The binder covered a patch of β-strands and adjoining loops on its target, a TonB-dependent receptor from Bacteroidales.

Target sequence: MISGRVISTEKEVVDFATVYLKGTSYGCSTNEKGLYHIQAPAGEYTLVVTAVGYKTVERKVRLIADDRVKENLVIAPLVTELGEVTVTTSGVSESINPHSMP

Starting binder: SNDNPNESLAARMRRLIAKQRAHARRMLPDSPGIVRQIVKRLRAFRRKNSGATSAAGKRRAIRRLSMLYDRLLIQGLAQAERLRKAAQ

Co-folded model of the target and the binder:
Amino acid sequence: MISGRVISTEKEVVDFATVYLKGTSYGCSTNEKGLYHIQAPAGEYTLVVTAVGYKTVERKVRLIADDRVKENLVIAPLVTELGEVTVTTSGVSESINPHSMP
Amino acid sequence: SNDNPNESLAARMRRLIAKQRAHARRMLPDSPGIVRQIVKRLRAFRRKNSGATSAAGKRRAIRRLSMLYDRLLIQGLAQAERLRKAAQ
Repeated sequence: MISGRVISTEKEVVDFATVYLKGTSYGCSTNEKGLYHIQAPAGEYTLVVTAVGYKTVERKVRLIADDRVKENLVIAPLVTELGEVTVTTSGVSESINPHSMP
Repeated sequence: SNDNPNESLAARMRRLIAKQRAHARRMLPDSPGIVRQIVKRLRAFRRKNSGATSAAGKRRAIRRLSMLYDRLLIQGLAQAERLRKAAQ
């Protein structure tokens, strides 16, 4: 199993990032805390993390049978959008303040 | 991220789907048919699920649309890889 957290270079949690093993159907999305988990057979893989508004990152990982691998991933926003945050609006509840929408 | 607080859920979904389409085109550059299928399903979801008016309802719907996209993208990437291997 491969698990971890995706954060941005600006140290924000990246929810709804797609994390998958290149060339396979193994993958999942990150949750509202940026956490992901992937169940896959033992092998060597290229772990890909991608998200709307972010640059894609690839990382080589090795999974051993019955082992748990932790891979924390950092991704950078693409080009900063004029006047908007580049992250996807995911509808994640903020713990303290309401955002201006929804 | 912050959005216009008075924007309807449907309008917010249309804007998100446009960003998802652009992302899918970057991830699936040789599979425009797969991208079209993904976008069709996202638009169908919007048509059926854009009625919420409360802030919490809108957040849940956007969350569901984002989850749908991630699943469709993973499936599309796997399909594109299978077609690539079959063509070799």

The binder's first helix lay against target Tyr20 and Thr50 to Val52, with binder His23 hydrogen-bonding to Thr50. Its third helix ran from target Phe16 across Thr18 toward Gly23. All structures and binding effects here were computed, and none was tested experimentally. Each round began from the best design so far, with swaps carried forward only where noted. Swapped residues always belong to the binder, and their contacts to the target.

Round 1 combined p.Lys19Pro, p.Met27His and p.Leu73Ile. Lys19 had grazed Val52, Met27 had rested on Tyr20 and Thr50, and Leu73 on Thr18. Predicted binding deteriorated sharply, and no reliable pose emerged. Proline may have disrupted the first helix, though no swap was tested alone.

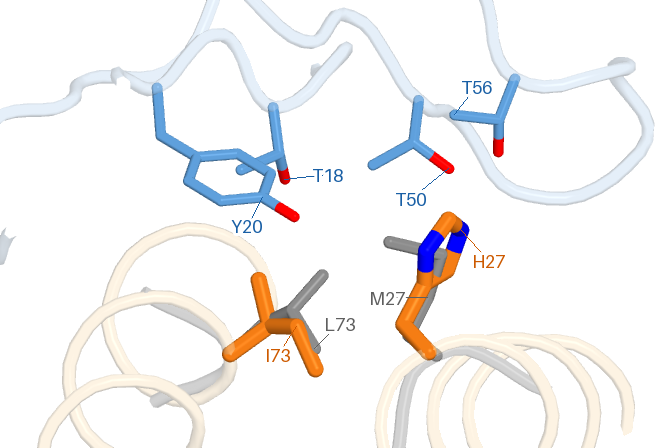
p.Met27His and p.Leu73Ile laid onto the earlier pose near target Thr18, Tyr20, Thr50 and Thr56, with old side chains gray, new ones orange and target residues blue. Each close-up shows one of several predicted models, with close polar atoms joined by dashes; a bond that most other predictions lack is treated as absent in the text.

Round 2 made p.Gln20Arg, at a first-helix position that had only brushed Val52. According to the model, this greatly decreased binding. The binder could not be placed confidently, which so marginal a contact did not explain.

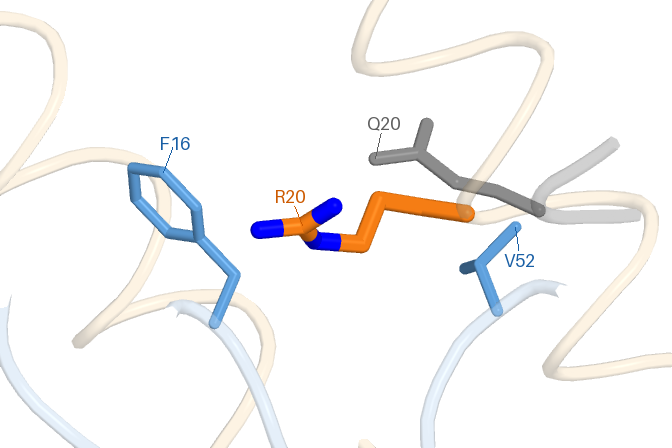
p.Gln20Arg with target Phe16 and Val52.

Round 3 brought p.Pro5Lys, p.Arg26Lys and p.Glu81Asp. Pro5, in a loop, had no lasting contact, Arg26 had skimmed Gly53 and Leu78, and Glu81 had rested on Gly23. Under these swaps, predicted binding was worse. The pose shifted, Lys5 stayed free, Lys26 grazed only Leu78, and Asp81 kept Gly23, leaving no clear cause.

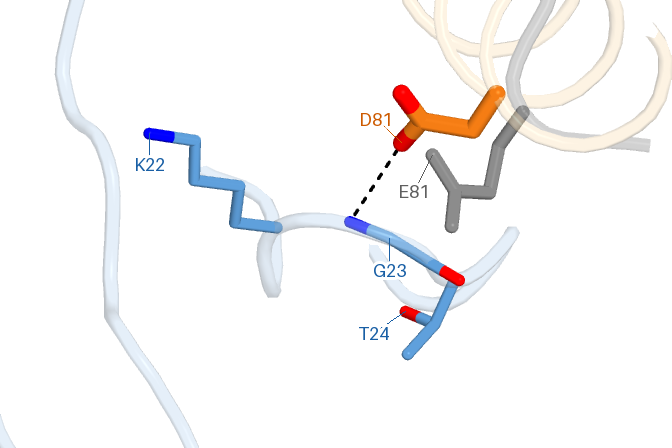
p.Glu81Asp with target Lys22, Gly23 and Thr24.

Round 4 paired p.Lys19Leu with p.Tyr69Gly. Both old residues had touched Val52, the lysine lightly. With both swaps made, binding was expected to be far poorer. No dependable pose formed. Glycine removes the ring and favors helices poorly, so it may have contributed.

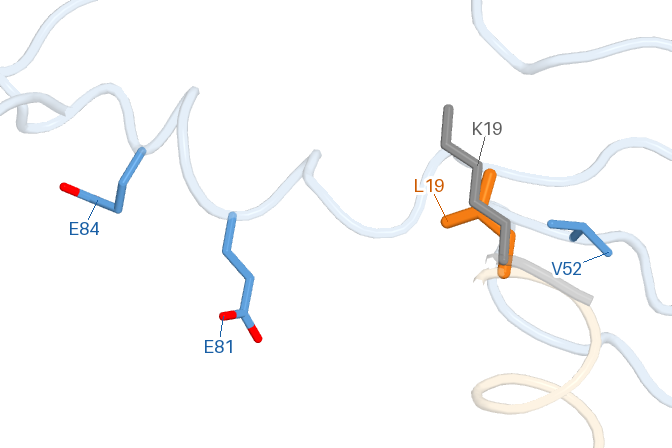
p.Lys19Leu with target Val52, Glu81 and Glu84.

Round 5 tried p.Asp70Ser in the third helix, where aspartate had hydrogen-bonded to Thr18 and lain against Phe16 and Ser29. The model expected binding to rise, and this became the best design so far. In a shifted pose, serine kept the hydrogen bond and nestled against Thr18 and Ser29. A small hydroxyl probably suited this tight spot by bonding without burying a charge.

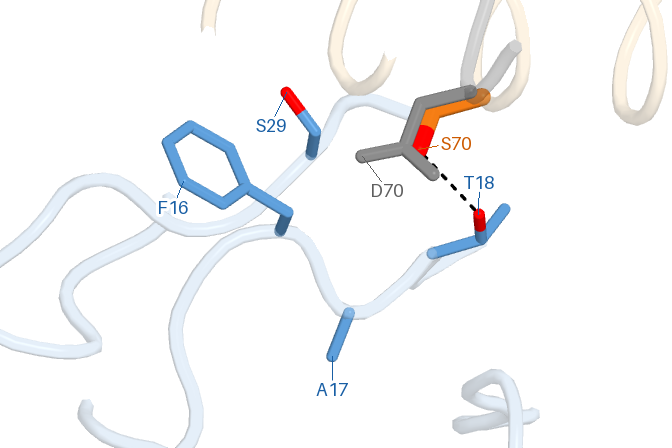
p.Asp70Ser with target Phe16, Ala17, Thr18 and Ser29.

Round 6 tested p.Met67Phe, where methionine had leaned on Phe16. Predicted binding held about steady, and methionine stayed. The new ring only skimmed Phe16 and Ser29, so its bulk apparently added little useful packing.

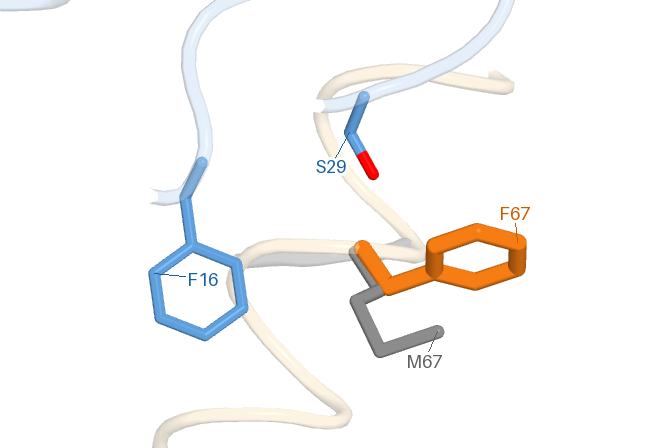
p.Met67Phe with target Phe16 and Ser29.

Round 7 made p.Ser70Leu, replacing the serine that bonded to Thr18 and touched Ser29. According to the model, binding decreased steeply. The binder took a different pose, with Leu70 making no lasting contact. Leucine's side chain cannot hydrogen-bond and was probably too large.

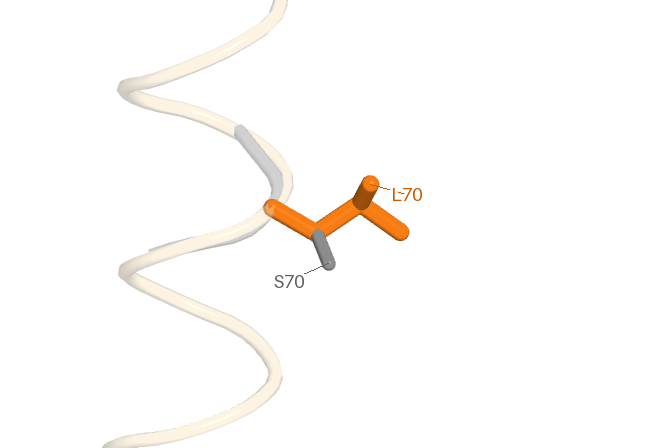
p.Ser70Leu, with the old binder laid onto the new pose and no target residue close enough to draw.

Round 8 combined p.Gln20Ile, p.Ser66Glu and p.Met67Val. Gln20 had brushed Val52, while Ser66 and Met67 had met Phe16. Under these swaps, computed binding was much worse. In a different pose, Ile20 and Glu66 lacked stable partners and Val67 met Val85. Changing two neighbors of Phe16 together may have loosened that site.

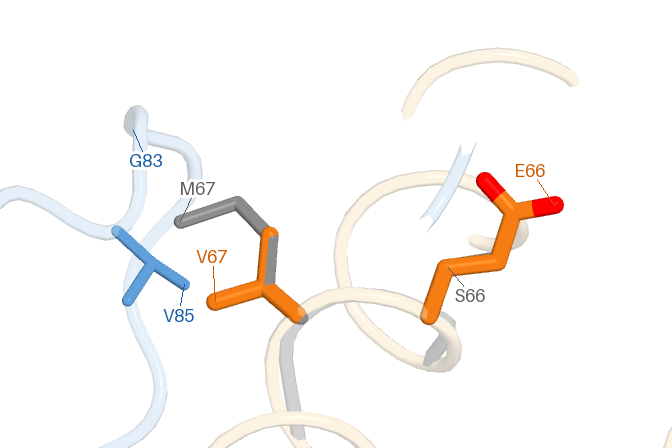
p.Met67Val and p.Ser66Glu near target Gly83 and Val85, with the old binder laid onto the new pose.

Round 9 paired p.Met27Tyr with p.Glu81Gln, whose old residues had rested on Thr50 and Gly23 respectively. With these made, binding was predicted to be far poorer. Yet in the shifted pose, Tyr27 packed against and hydrogen-bonded to Thr50 and Thr56, Gln81 kept Gly23, and binder Ser70 gained a bond to Ser29. The contacts did not explain the loss.

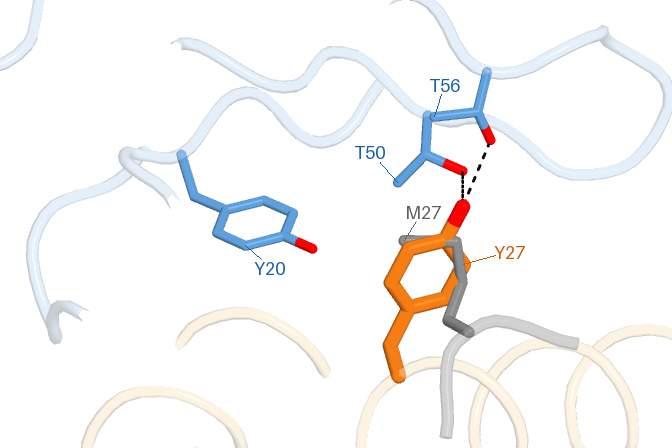
p.Met27Tyr with target Tyr20, Thr50 and Thr56.

Round 10 brought p.Arg63Thr, p.Tyr69Gln and p.Glu81Met, all in the third helix. Arg63 had lain on Phe16, Tyr69 had grazed Val52, and Glu81 had met Gly23. The model expected binding to fall. The pose shifted, with Thr63 and Met81 keeping those partners, Gln69 skimming Phe16, Thr18 and Val52, and binder Ser70 bonding to Ser29. The shorter threonine perhaps covered Phe16 less well, though its effect was not isolated.

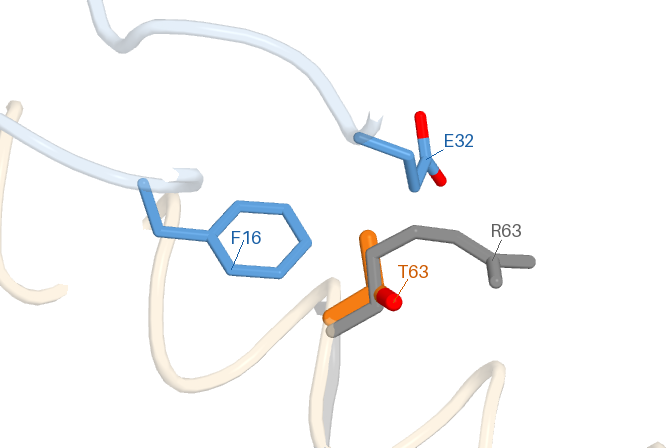
p.Arg63Thr with target Phe16 and Glu32.

Round 11 tried p.Ile74Phe, where isoleucine had fitted against Thr18, Tyr20, Ser25, Gly27 and Cys28. Predicted binding deteriorated. The pose shifted and Phe74 lost Thr18 and Ser25, although binder Ser70 bonded to Ser29. A flat ring probably matched this surface less well than a compact, branched chain.

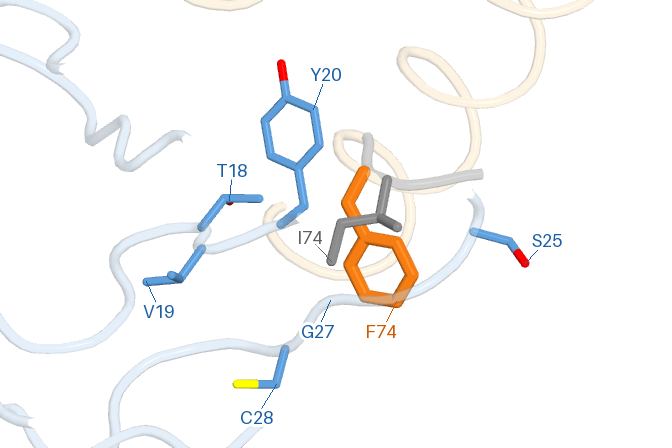
p.Ile74Phe with target Thr18, Val19, Tyr20, Ser25, Gly27 and Cys28.

Round 12 paired p.Met67Tyr with p.Ser70Tyr. Met67 had touched Phe16, and Ser70 had held Thr18 and Ser29. According to the model, binding decreased greatly. The binder relocated, putting Tyr67 on Leu82 and Val85, and Tyr70 on Ile96, Pro98 and Met101. Crowding at position 70 was plausible, given the leucine result.

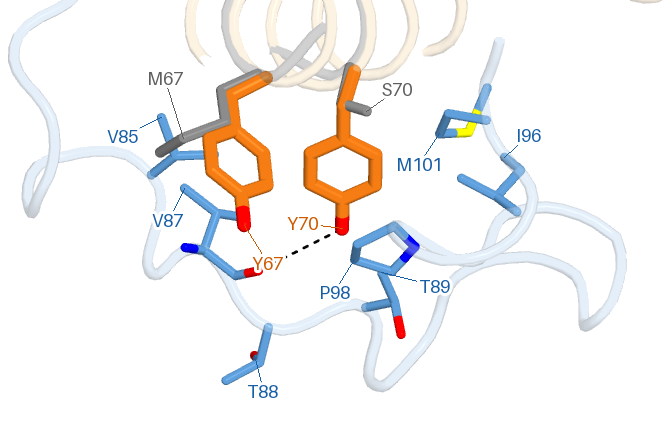
p.Ser70Tyr and p.Met67Tyr near target Val85, Ile96, Pro98 and Met101, with the old binder laid onto the new pose.

Round 13 combined p.Gln20Arg with p.Ala22Val in the first helix. Gln20 had brushed Val52, and Ala22 had no regular partner. Under this pair, predicted binding was better, making it the best design so far. The pose shifted, Arg20 still only brushed Val52, Val22 made no lasting contact, and binder Met67 left Phe16. The contacts did not explain the gain. Since the same arginine had fared badly in round 2, its effect seemed to depend on context, perhaps binder Val22 or Ser70.

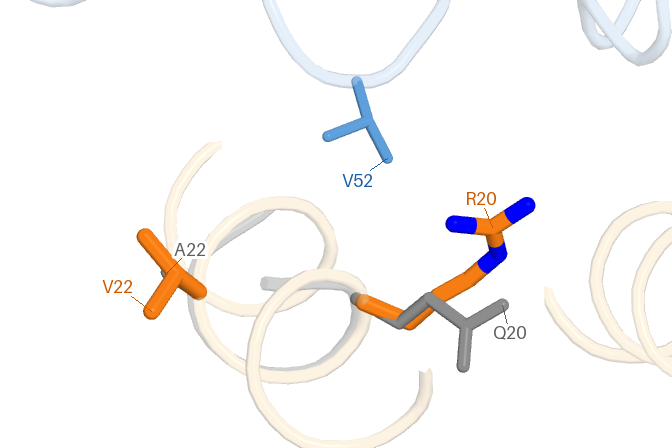
p.Gln20Arg and p.Ala22Val with target Val52.

Round 14 made p.Arg63Asp and p.Ala78Tyr. Arg63 had rested on Phe16, and Ala78 had skimmed Thr24 and Ser25. With both made, binding was expected to be much poorer. The pose changed, and neither new residue held a contact. A short acid may have served Phe16 badly, or tyrosine may have crowded the target's loop.

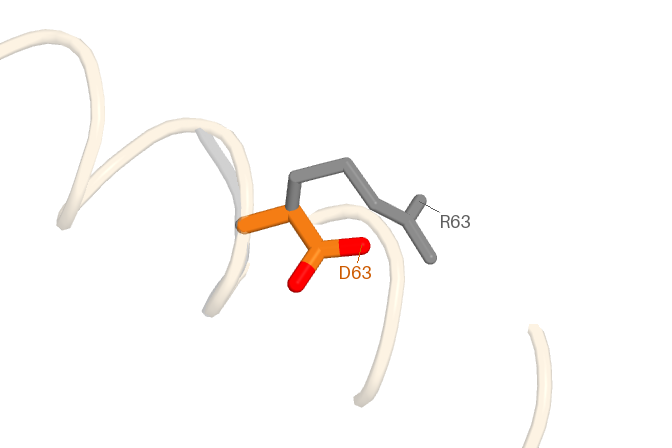
p.Arg63Asp, with the old binder laid onto the new pose and no target residue close enough to draw.

Round 15 paired p.Arg20Lys with p.Arg26Asp. Arg20 had grazed Val52, and Arg26 had by then formed a salt bridge with the target's Glu81. The model expected binding to fall sharply. In a different pose, neither replacement kept a contact. Reversing the charge opposite a glutamate could have contributed.

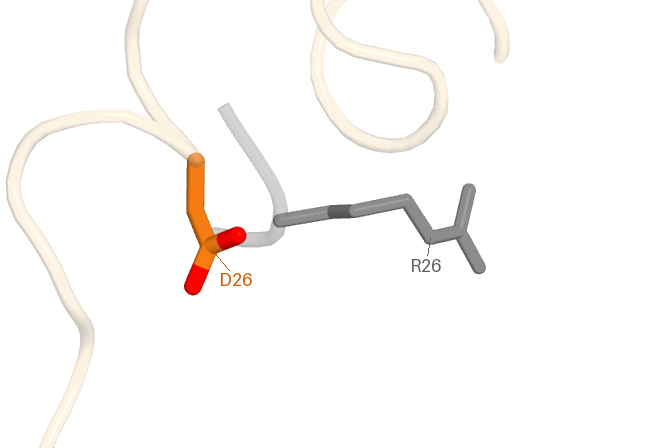
p.Arg26Asp, with the old binder laid onto the new pose and no target residue close enough to draw.

Round 16 tested p.Leu77Phe with p.Ala78Lys. Leu77 had leaned on Tyr20, and Ala78 had lightly met Thr24 and Ser25. Predicted binding deteriorated. Phe77 kept Tyr20, Lys78 grazed only Ser25, and binder Arg26 settled against the target's Leu78. These modest changes offered no clear reason.

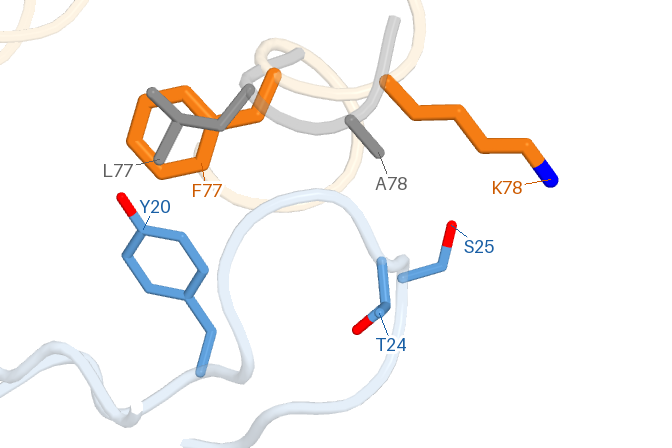
p.Ala78Lys and p.Leu77Phe with target Tyr20, Thr24 and Ser25.

Round 17 combined p.Arg26Tyr, p.Ser70Phe and p.Ile74Leu. Arg26 had paired with the target's Glu81, Ser70 had held Thr18 and Ser29, and Ile74 had covered Thr18, Tyr20, Ser25 and Gly27. According to the model, binding decreased drastically. No trustworthy pose remained. Bulk at position 70 was again a suspect, though not separable from the other swaps.

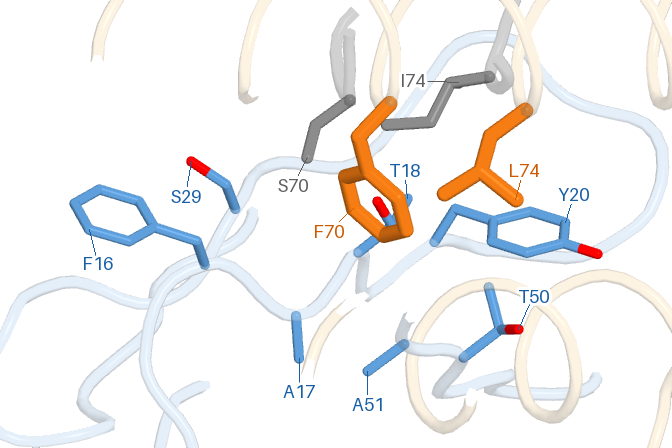
p.Ile74Leu and p.Ser70Phe laid onto the earlier pose near target Phe16, Thr18, Tyr20 and Ser29.

Round 18 brought p.Pro5Glu, p.Ser66Pro and p.Glu81Asp. Pro5 had no regular partner, Ser66 had met Phe16, and Glu81 had skimmed Gly23. Under these swaps, predicted binding was better, and this became the best design so far. Glu5 stayed free, Pro66 lay on Phe16, and Asp81 still skimmed Gly23. Elsewhere, binder Lys19 settled onto Val52 and binder Met67 regained Phe16. Proline often strains helices, but its nonpolar ring may have suited Phe16. No single swap could be credited, and Asp81 had also appeared in round 3's loss.

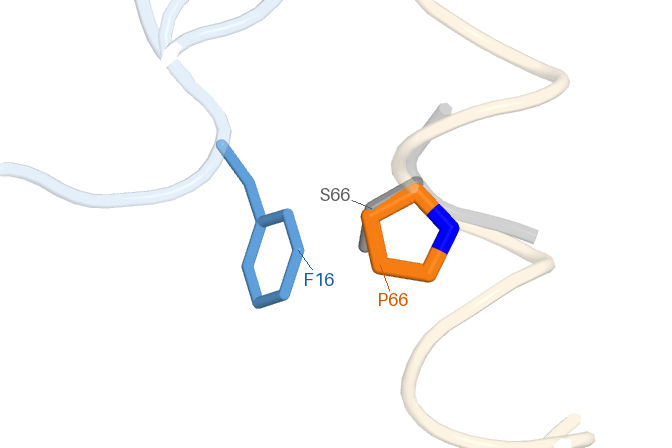
p.Ser66Pro with target Phe16.

Round 19 paired p.Arg63Thr with p.Asp81Asn. Arg63 had rested on Phe16, and Asp81 had brushed Gly23. With these made, binding was expected to be far poorer. In a different pose, Thr63 only grazed Pro98 and Asn81 had no stable partner. Losing arginine's long reach over Phe16 may have mattered, although it was never replaced alone.

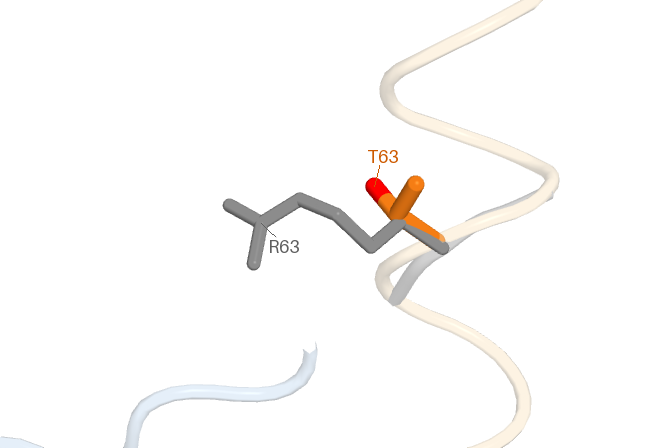
p.Arg63Thr, with the old binder laid onto the new pose and no target residue close enough to draw.

The best design overall came from round 18 and carried p.Pro5Glu, p.Gln20Arg, p.Ala22Val, p.Ser66Pro, p.Asp70Ser and p.Glu81Asp. Its interface was modeled confidently, and it was predicted to bind far better than the start.

Final binder: SNDNENESLAARMRRLIAKRRVHARRMLPDSPGIVRQIVKRLRAFRRKNSGATSAAGKRRAIRRLPMLYSRLLIQGLAQADRLRKAAQ

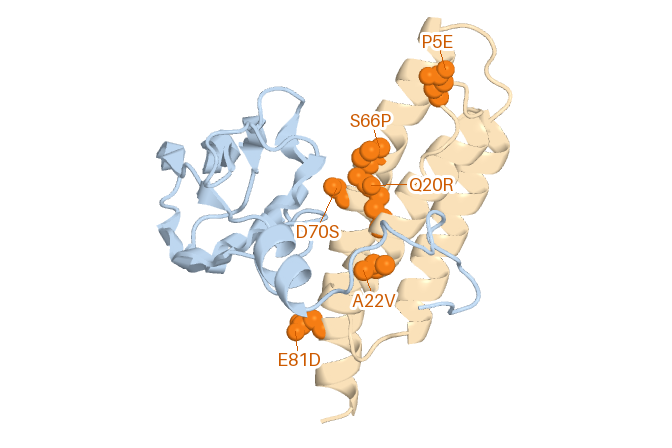
The whole final complex, with the target pale blue, the binder pale orange and side chains that differ from the start as orange spheres.

The predictions favored a small, uncharged hydrogen-bonding residue at binder position 70, facing target Thr18 and Ser29, and a compact, branched isoleucine at 74. Single swaps supported both. Less directly, they favored aliphatic side chains at binder 73 and 77 against target Thr18 and Tyr20, and a small alanine at 78 beside target Ser25. Target Phe16 was covered by the nonpolar parts of binder Arg63, Pro66 and Met67, with phenylalanine tolerated at 67. On the first helix, binder Lys19 and Arg20 lay on target Val52, while Met27 and the never-swapped, hydrogen-bonding His23 held target Thr50.

The predictions argued against bulk at binder 70, an aromatic ring at 74 and, more tentatively, shortening Arg63 or replacing Arg26 or Met27. They favored a close fit along the target's strands over added size, since even new hydrogen bonds did not guarantee better computed binding.